# Tuning a minibinder against O-acetyl-ADP-ribose deacetylase

The target is a bacterial O-acetyl-ADP-ribose deacetylase.

Target sequence: MIKIGNKTIEIKKGDITKEHSDAIVNPANSRLQHGGGAALAIVSAGGFEIQNDSNKLISIIGSVPVGKAIITYGHKLPAKFVIHTVGPVMGEGNENEKLKKAVTSVLNLAECYNLHSISIPAISSGIFGFPKDKCAEILLGTTIEFFKKKDTSLNKVVMCNFDEKTYNIFLEKSKKYLLK

Starting binder sequence: MKDEKEKKLVKRAKKSLSDIIKILKSYSGIDEEFIEAVQAFYDNIDDFDIEEIKEKIEDFMEYLKSKIKKSPPNSIINLILNVFNVIFDDFIDE

Structure prediction before any mutation:
Amino acid sequence: MIKIGNKTIEIKKGDITKEHSDAIVNPANSRLQHGGGAALAIVSAGGFEIQNDSNKLISIIGSVPVGKAIITYGHKLPAKFVIHTVGPVMGEGNENEKLKKAVTSVLNLAECYNLHSISIPAISSGIFGFPKDKCAEILLGTTIEFFKKKDTSLNKVVMCNFDEKTYNIFLEKSKKYLLK
Amino acid sequence: MKDEKEKKLVKRAKKSLSDIIKILKSYSGIDEEFIEAVQAFYDNIDDFDIEEIKEKIEDFMEYLKSKIKKSPPNSIINLILNVFNVIFDDFIDE
Repeated sequence: MIKIGNKTIEIKKGDITKEHSDAIVNPANSRLQHGGGAALAIVSAGGFEIQNDSNKLISIIGSVPVGKAIITYGHKLPAKFVIHTVGPVMGEGNENEKLKKAVTSVLNLAECYNLHSISIPAISSGIFGFPKDKCAEILLGTTIEFFKKKDTSLNKVVMCNFDEKTYNIFLEKSKKYLLK
Repeated sequence: MKDEKEKKLVKRAKKSLSDIIKILKSYSGIDEEFIEAVQAFYDNIDDFDIEEIKEKIEDFMEYLKSKIKKSPPNSIINLILNVFNVIFDDFIDE
């Protein structure tokens, strides 16, 4: 557990759809078509209303750019909200900065909605191909930087990883922030 | 006054504003004064410079955030706030 004043970052192995945080993060595509992976799991657990809310937004704005985020209600999820963010696909260029921007957008939305806790998966690491170790570095580093710069309602971030390998990578990468 | 890039941003914002004004007028949970303010902004957006547009959008977002502080806001308020947030980000990223 990383602590920055009264704020915490927890690393957890678990199913993000069962998280009781105020919001969970969905690693979405730009069209918010939640058809596979974590996105499909979230809609399956939370209900089709999440896809309906996403479709209404896309009908107005067209798409969500890489590095941006939007928020929907969680409906049947234990979490109150879902924050959908679009991370980079490996090979498109500037992937590290784009992933940092996506995490920052998530954190800013959590603050906008006065959320106290969020649960975040490894963004861009699955079919988007982002290396898991660099993903962990960026997610942890960006969240710590955010907590250091802002007095915010957000006081708990959970890095929620489904698989053991990703969980252990996040634990290993977190060690340098425990020694600071 | 506006260059071609700024004109494209304003055109895109106008389309989104037109759509959300229709939603606002059909939804009874929003103050008429707010709906009138958004309508007036839409009607006159070509007369505002980029900084004035950003300030107006921030004002609308603050109103909507005040509604979200009351738990829980409905899907309509959330949709409209998402749209304003996307419009605002477009003007900042440019």

All structures and binding effects here are model predictions, so experiments might show something different.

## Trial 1: P73→I

Predicted annotation for P73→I: affinity-reducing. The binder's loop residue P73 rests against target Y73. With isoleucine, the complex cannot be modelled reliably, so the new contacts are unknown. Proline's rigid ring may help shape this loop.

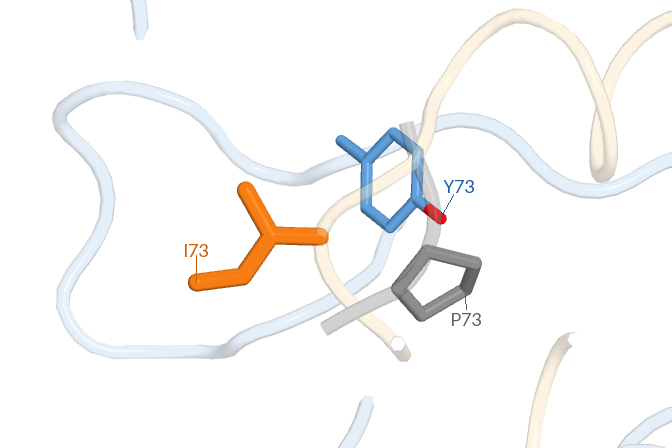
P73→I near target Y73, with the variant laid onto the earlier pose (old side chain gray, new one orange, target residues blue). Throughout, dashed lines are the polar contacts of just the one model drawn; the text goes by what most predictions agree on, which may be fewer bonds.

## Trial 2: D90→L

The thing to know about D90→L is that it leaves the predicted interaction essentially alone. Neither aspartate nor leucine makes steady target contact from this helix 4 position, so the added hydrophobic surface probably has nothing to bury against. The swap is dropped.

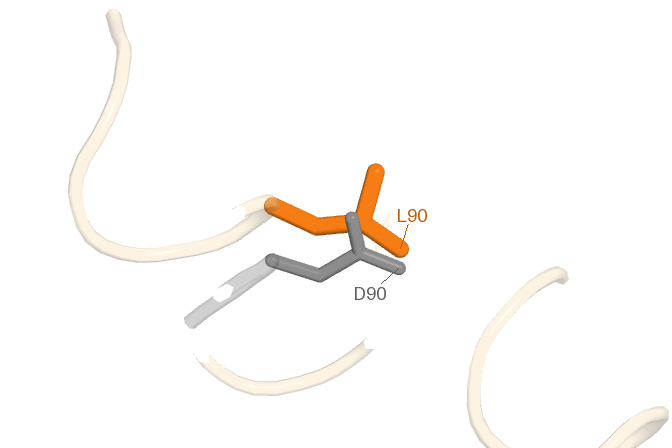
D90→L, with no target residue close enough to draw.

## Trial 3: I68→L/L79→F

If we introduce I68→L/L79→F, we see looser predicted binding. In helix 3, L68 still touches target Y113. In helix 4, L79 lies against target K56, L57 and I60, whereas F79 loses I60. The ring may fit less well, but either swap could be responsible.

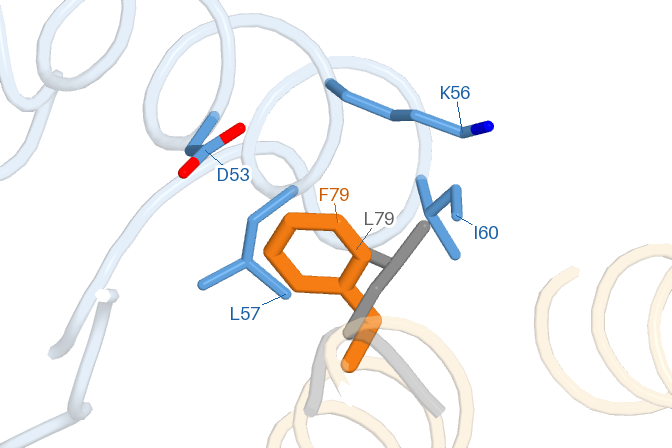
L79→F beside target D53, K56, L57 and I60.

## Trial 4: N78→I

The binder bearing N78→I is predicted to engage the target more tightly than the parent sequence does. In helix 4, N78 hydrogen-bonds to the target's I71 backbone and Y113, and leans on Y73 and Y113. Isoleucine trades these for nonpolar contacts with target I71 and F81. This hydrophobic patch probably favors a side chain that sheds water more cheaply than an amide. The swap is carried forward.

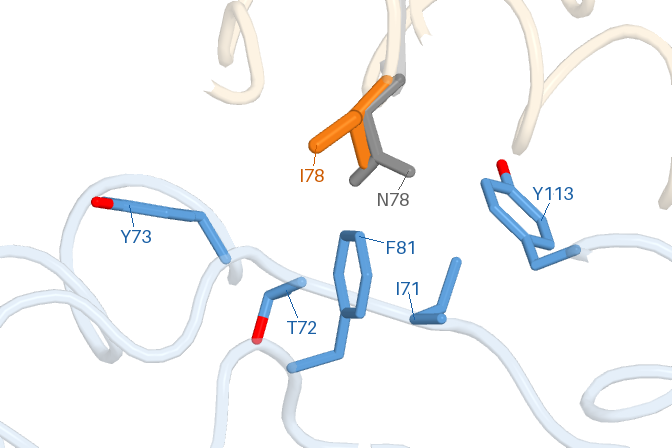
N78→I among target I71, T72, Y73, F81 and Y113.

## Trial 5: P73→T

After P73→T, the binder is expected to hold on about as tightly as the parent sequence does. Threonine preserves the loop's contact with target Y73, which may suffice in this background. The parent sequence keeps proline.

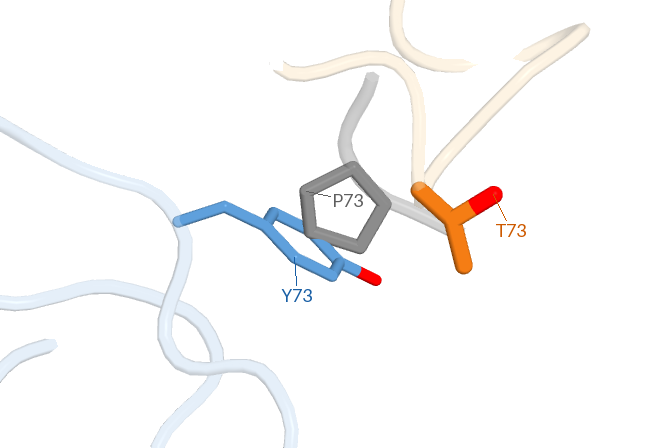
P73→T near target Y73, with the old binder laid onto the new pose.

## Trial 6: L24→M

Once L24→M is in the sequence, predicted affinity is higher. Neither side chain makes lasting target contact from this helix 1 position. Elsewhere, binder S16 gains a hydrogen bond to the target's I60 backbone, binder I20 meets that same residue, and binder D89 reaches target K68. Binder I78 and N82 lose their packing against target F81 and I71, respectively.

Flexible methionine may act indirectly, adjusting how helix 1 settles. The swap joins the parent sequence.

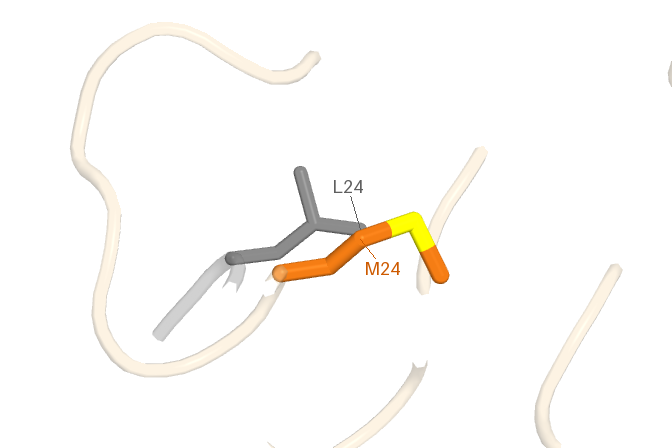
L24→M, with no target residue close enough to draw.

## Trial 7: P73→V/I92→E

Predicted annotation for P73→V/I92→E: strongly affinity-reducing. In the parent sequence, P73 now makes a backbone hydrogen bond to target Y73 and touches target F81 and Y113. Valine keeps none of this, while position 92 in helix 4 has no steady contact either way.

The binder shifts, gaining polar links to target K56 and K68 but losing contacts with I60 and I61. The loop's release is a plausible cause, though the swaps are not tested separately.

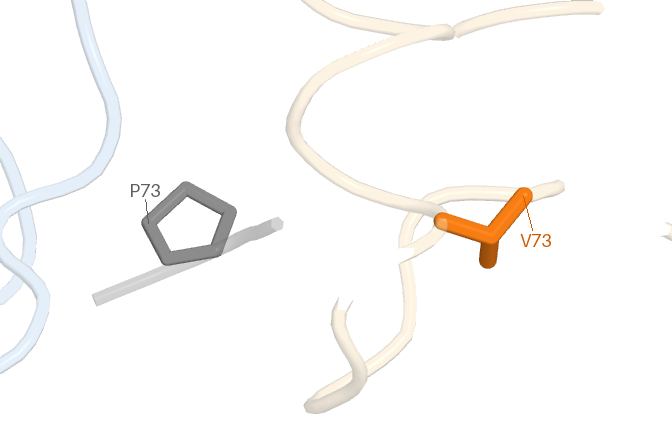
P73→V, with the old binder laid onto the new pose and no target residue close enough to draw.

## Trial 8: K69→Q/L81→Y

The thing to know about K69→Q/L81→Y is that it strengthens the modelled interaction. In helix 3, K69 has no stable partner on the target, but Q69 hydrogen-bonds to the target's C112 backbone and touches N114. In helix 4, L81 meets only target Y113, while the larger Y81 also covers L109 and C112. Either the new bond or the broader aromatic contact could help, and both swaps are kept.

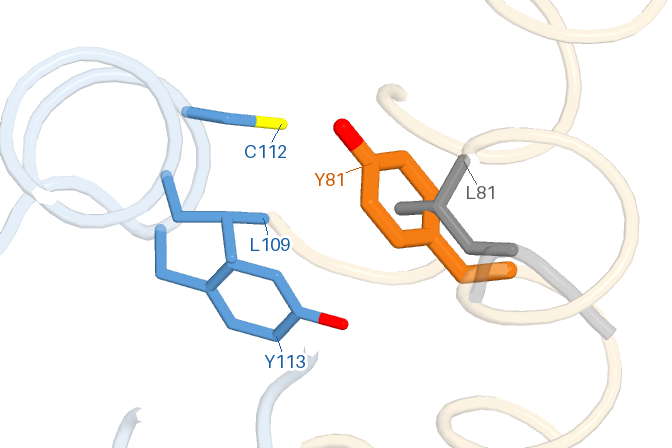
L81→Y against target L109, C112 and Y113.

## Trial 9: P73→T

If we introduce P73→T now, we see looser predicted binding. Threonine touches target Y73 but lacks the backbone hydrogen bond that proline makes to it. Binder Q69 loses its bond to the target backbone at C112, as does binder R12 at I61 and S63. The same swap is neutral in trial 5, perhaps because that parent sequence lacks the loop's hydrogen bond and has less to lose.

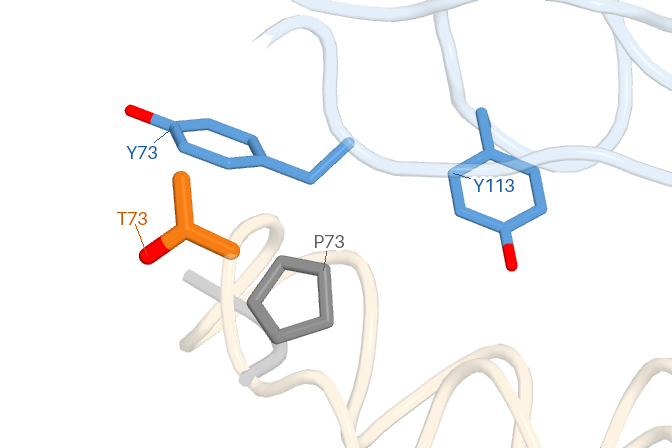
P73→T beside target Y73 and Y113.

## Trial 10: V83→I

The binder bearing V83→I is predicted to engage the target far less tightly than the parent sequence does. Both side chains sit against target I60 and I61 from helix 4, but binder R12 and S16 lose their hydrogen bonds to the backbone there. The extra carbon may crowd a snug site and nudge helix 1 away.

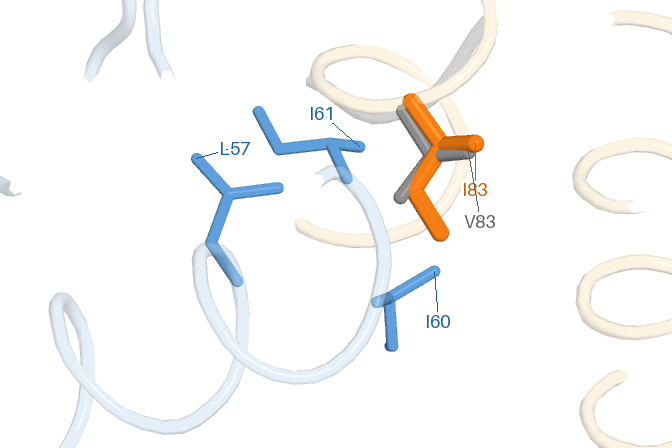
V83→I against target L57, I60 and I61.

## Trial 11: D90→E

After D90→E, the modelled binder holds on about as tightly as the parent sequence does. Aspartate only grazes target P65 and K68, and glutamate only P65, suggesting a peripheral position. Binder R12 loses its hydrogen bonds here too while other contacts form, so that loss need not be costly. D90 stays.

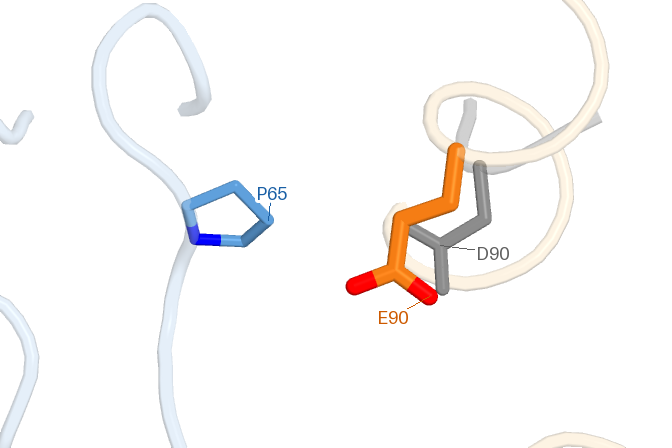
D90→E near target P65.

## Trial 12: I20→V/L79→N

Once I20→V/L79→N is in the sequence, computed affinity is far lower. In helix 1, valine gives up I20's faint contact with target I60. L79's packing against target K56, L57 and I60 gives way to an asparagine that merely brushes D53, K56 and L57. Losing this hydrophobic cover seems the likelier cause, although neither swap is isolated.

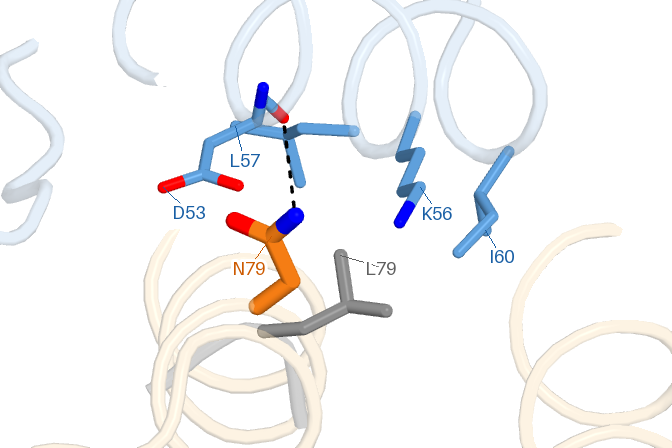
L79→N beside target D53, K56, L57 and I60.

## Trial 13: I23→E

Predicted annotation for I23→E: affinity-neutral. In helix 1, I23 touches target I60, whereas glutamate lies along target K56 and forms a salt bridge with it. The charge pair may simply offset the lost nonpolar contact. The swap is not kept.

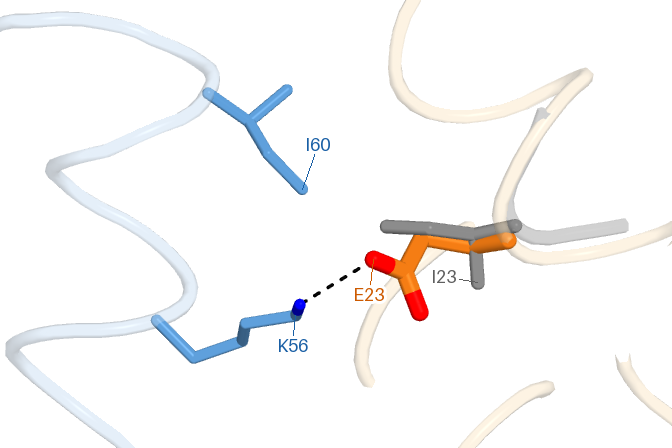
I23→E near target K56 and I60.

## Trial 14: I68→Y

The thing to know about I68→Y is that it greatly weakens the predicted interaction. I68 nestles against target Y113, but tyrosine finds no steady contact, and neighboring binder Q69 slips off target N114. Binder R12 also loses its hydrogen bonds. The ring is probably too bulky for the space that isoleucine fills.

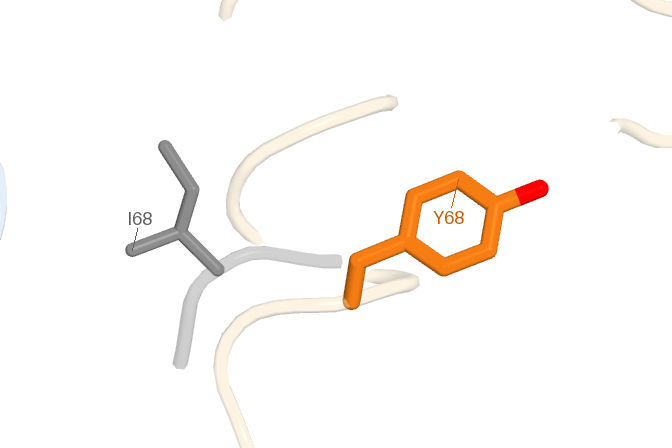
I68→Y, with the old binder laid onto the new pose and no target residue close enough to draw.

## Trial 15: I23→V

If we introduce I23→V, we see steady predicted binding. The shorter valine no longer reaches target I60 and gains nothing in exchange. Together with trial 13, this suggests that the contact is dispensable. The parent sequence retains I23.

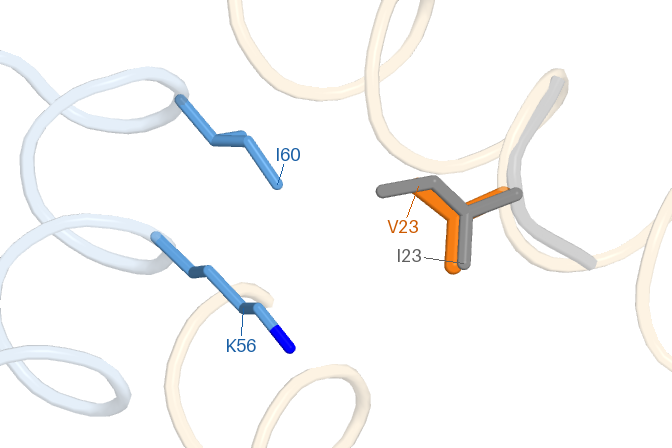
I23→V near target K56 and I60.

## Trial 16: V83→I/D93→N

The binder bearing V83→I/D93→N is expected to engage the target less tightly than the parent sequence does. I83 still meets target I60 and I61, and binder R12 and S16 again lose their hydrogen bonds. Near the end of helix 4, uncharged N93 forfeits the salt bridge to target K68. Yet the penalty is smaller than for V83→I alone, which the contacts do not explain.

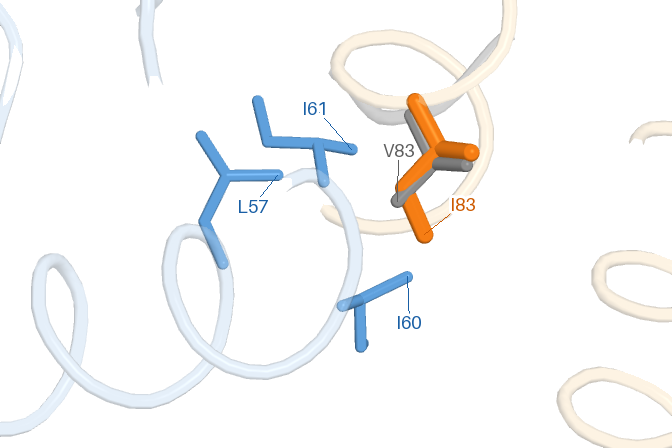
V83→I beside target L57, I60 and I61.

## Trial 17: Q69→N

After Q69→N, the binder is predicted to hold on more loosely than the parent sequence does. Glutamine bonds to the target's C112 backbone and rests on N114, while asparagine hydrogen-bonds to N114 instead. Binder R12's bonds disappear as well. Being a carbon shorter, asparagine probably cannot reach the same backbone site.

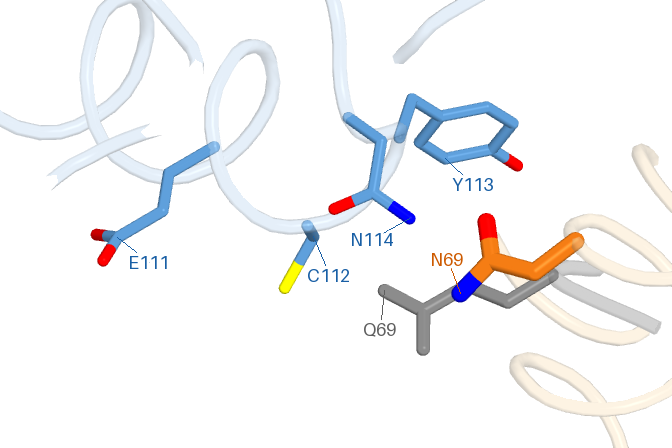
Q69→N beside target E111, C112, Y113 and N114.

## What this target wants from a binder

The best design carries L24→M/K69→Q/N78→I/L81→Y and is predicted to bind far better than the starting binder.

Final binder sequence: MKDEKEKKLVKRAKKSLSDIIKIMKSYSGIDEEFIEAVQAFYDNIDDFDIEEIKEKIEDFMEYLKSKIQKSPPNSIIILIYNVFNVIFDDFIDE

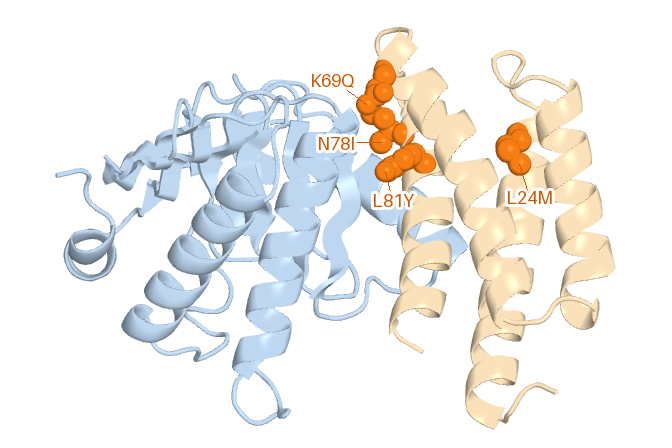
The final complex, with the target pale blue, the binder pale orange and side chains that differ from the start as orange spheres.

The predictions favor a largely hydrophobic face on binder helix 4: I78 against target I71 and Y73, L79 against target K56, L57 and I60, and compact V83 against target I60 and I61. Around target Y113, they favor aliphatic I68 in the binder, along with the jointly introduced aromatic Y81 and long amide Q69.

Hydrogen bonds to the target's backbone, from binder R12, S16, Q69 and N82, accompany this packing. Proline is the safest choice at binder position 73, and methionine at 24 appears to help indirectly. Binder positions 23 and 90 tolerate the swaps tried, without gain.

In the binder, the predictions disfavor extra bulk at 68 or 83 and a shorter amide at 69. On the evidence of paired swaps only, they also disfavor an aromatic or small polar side chain at 79.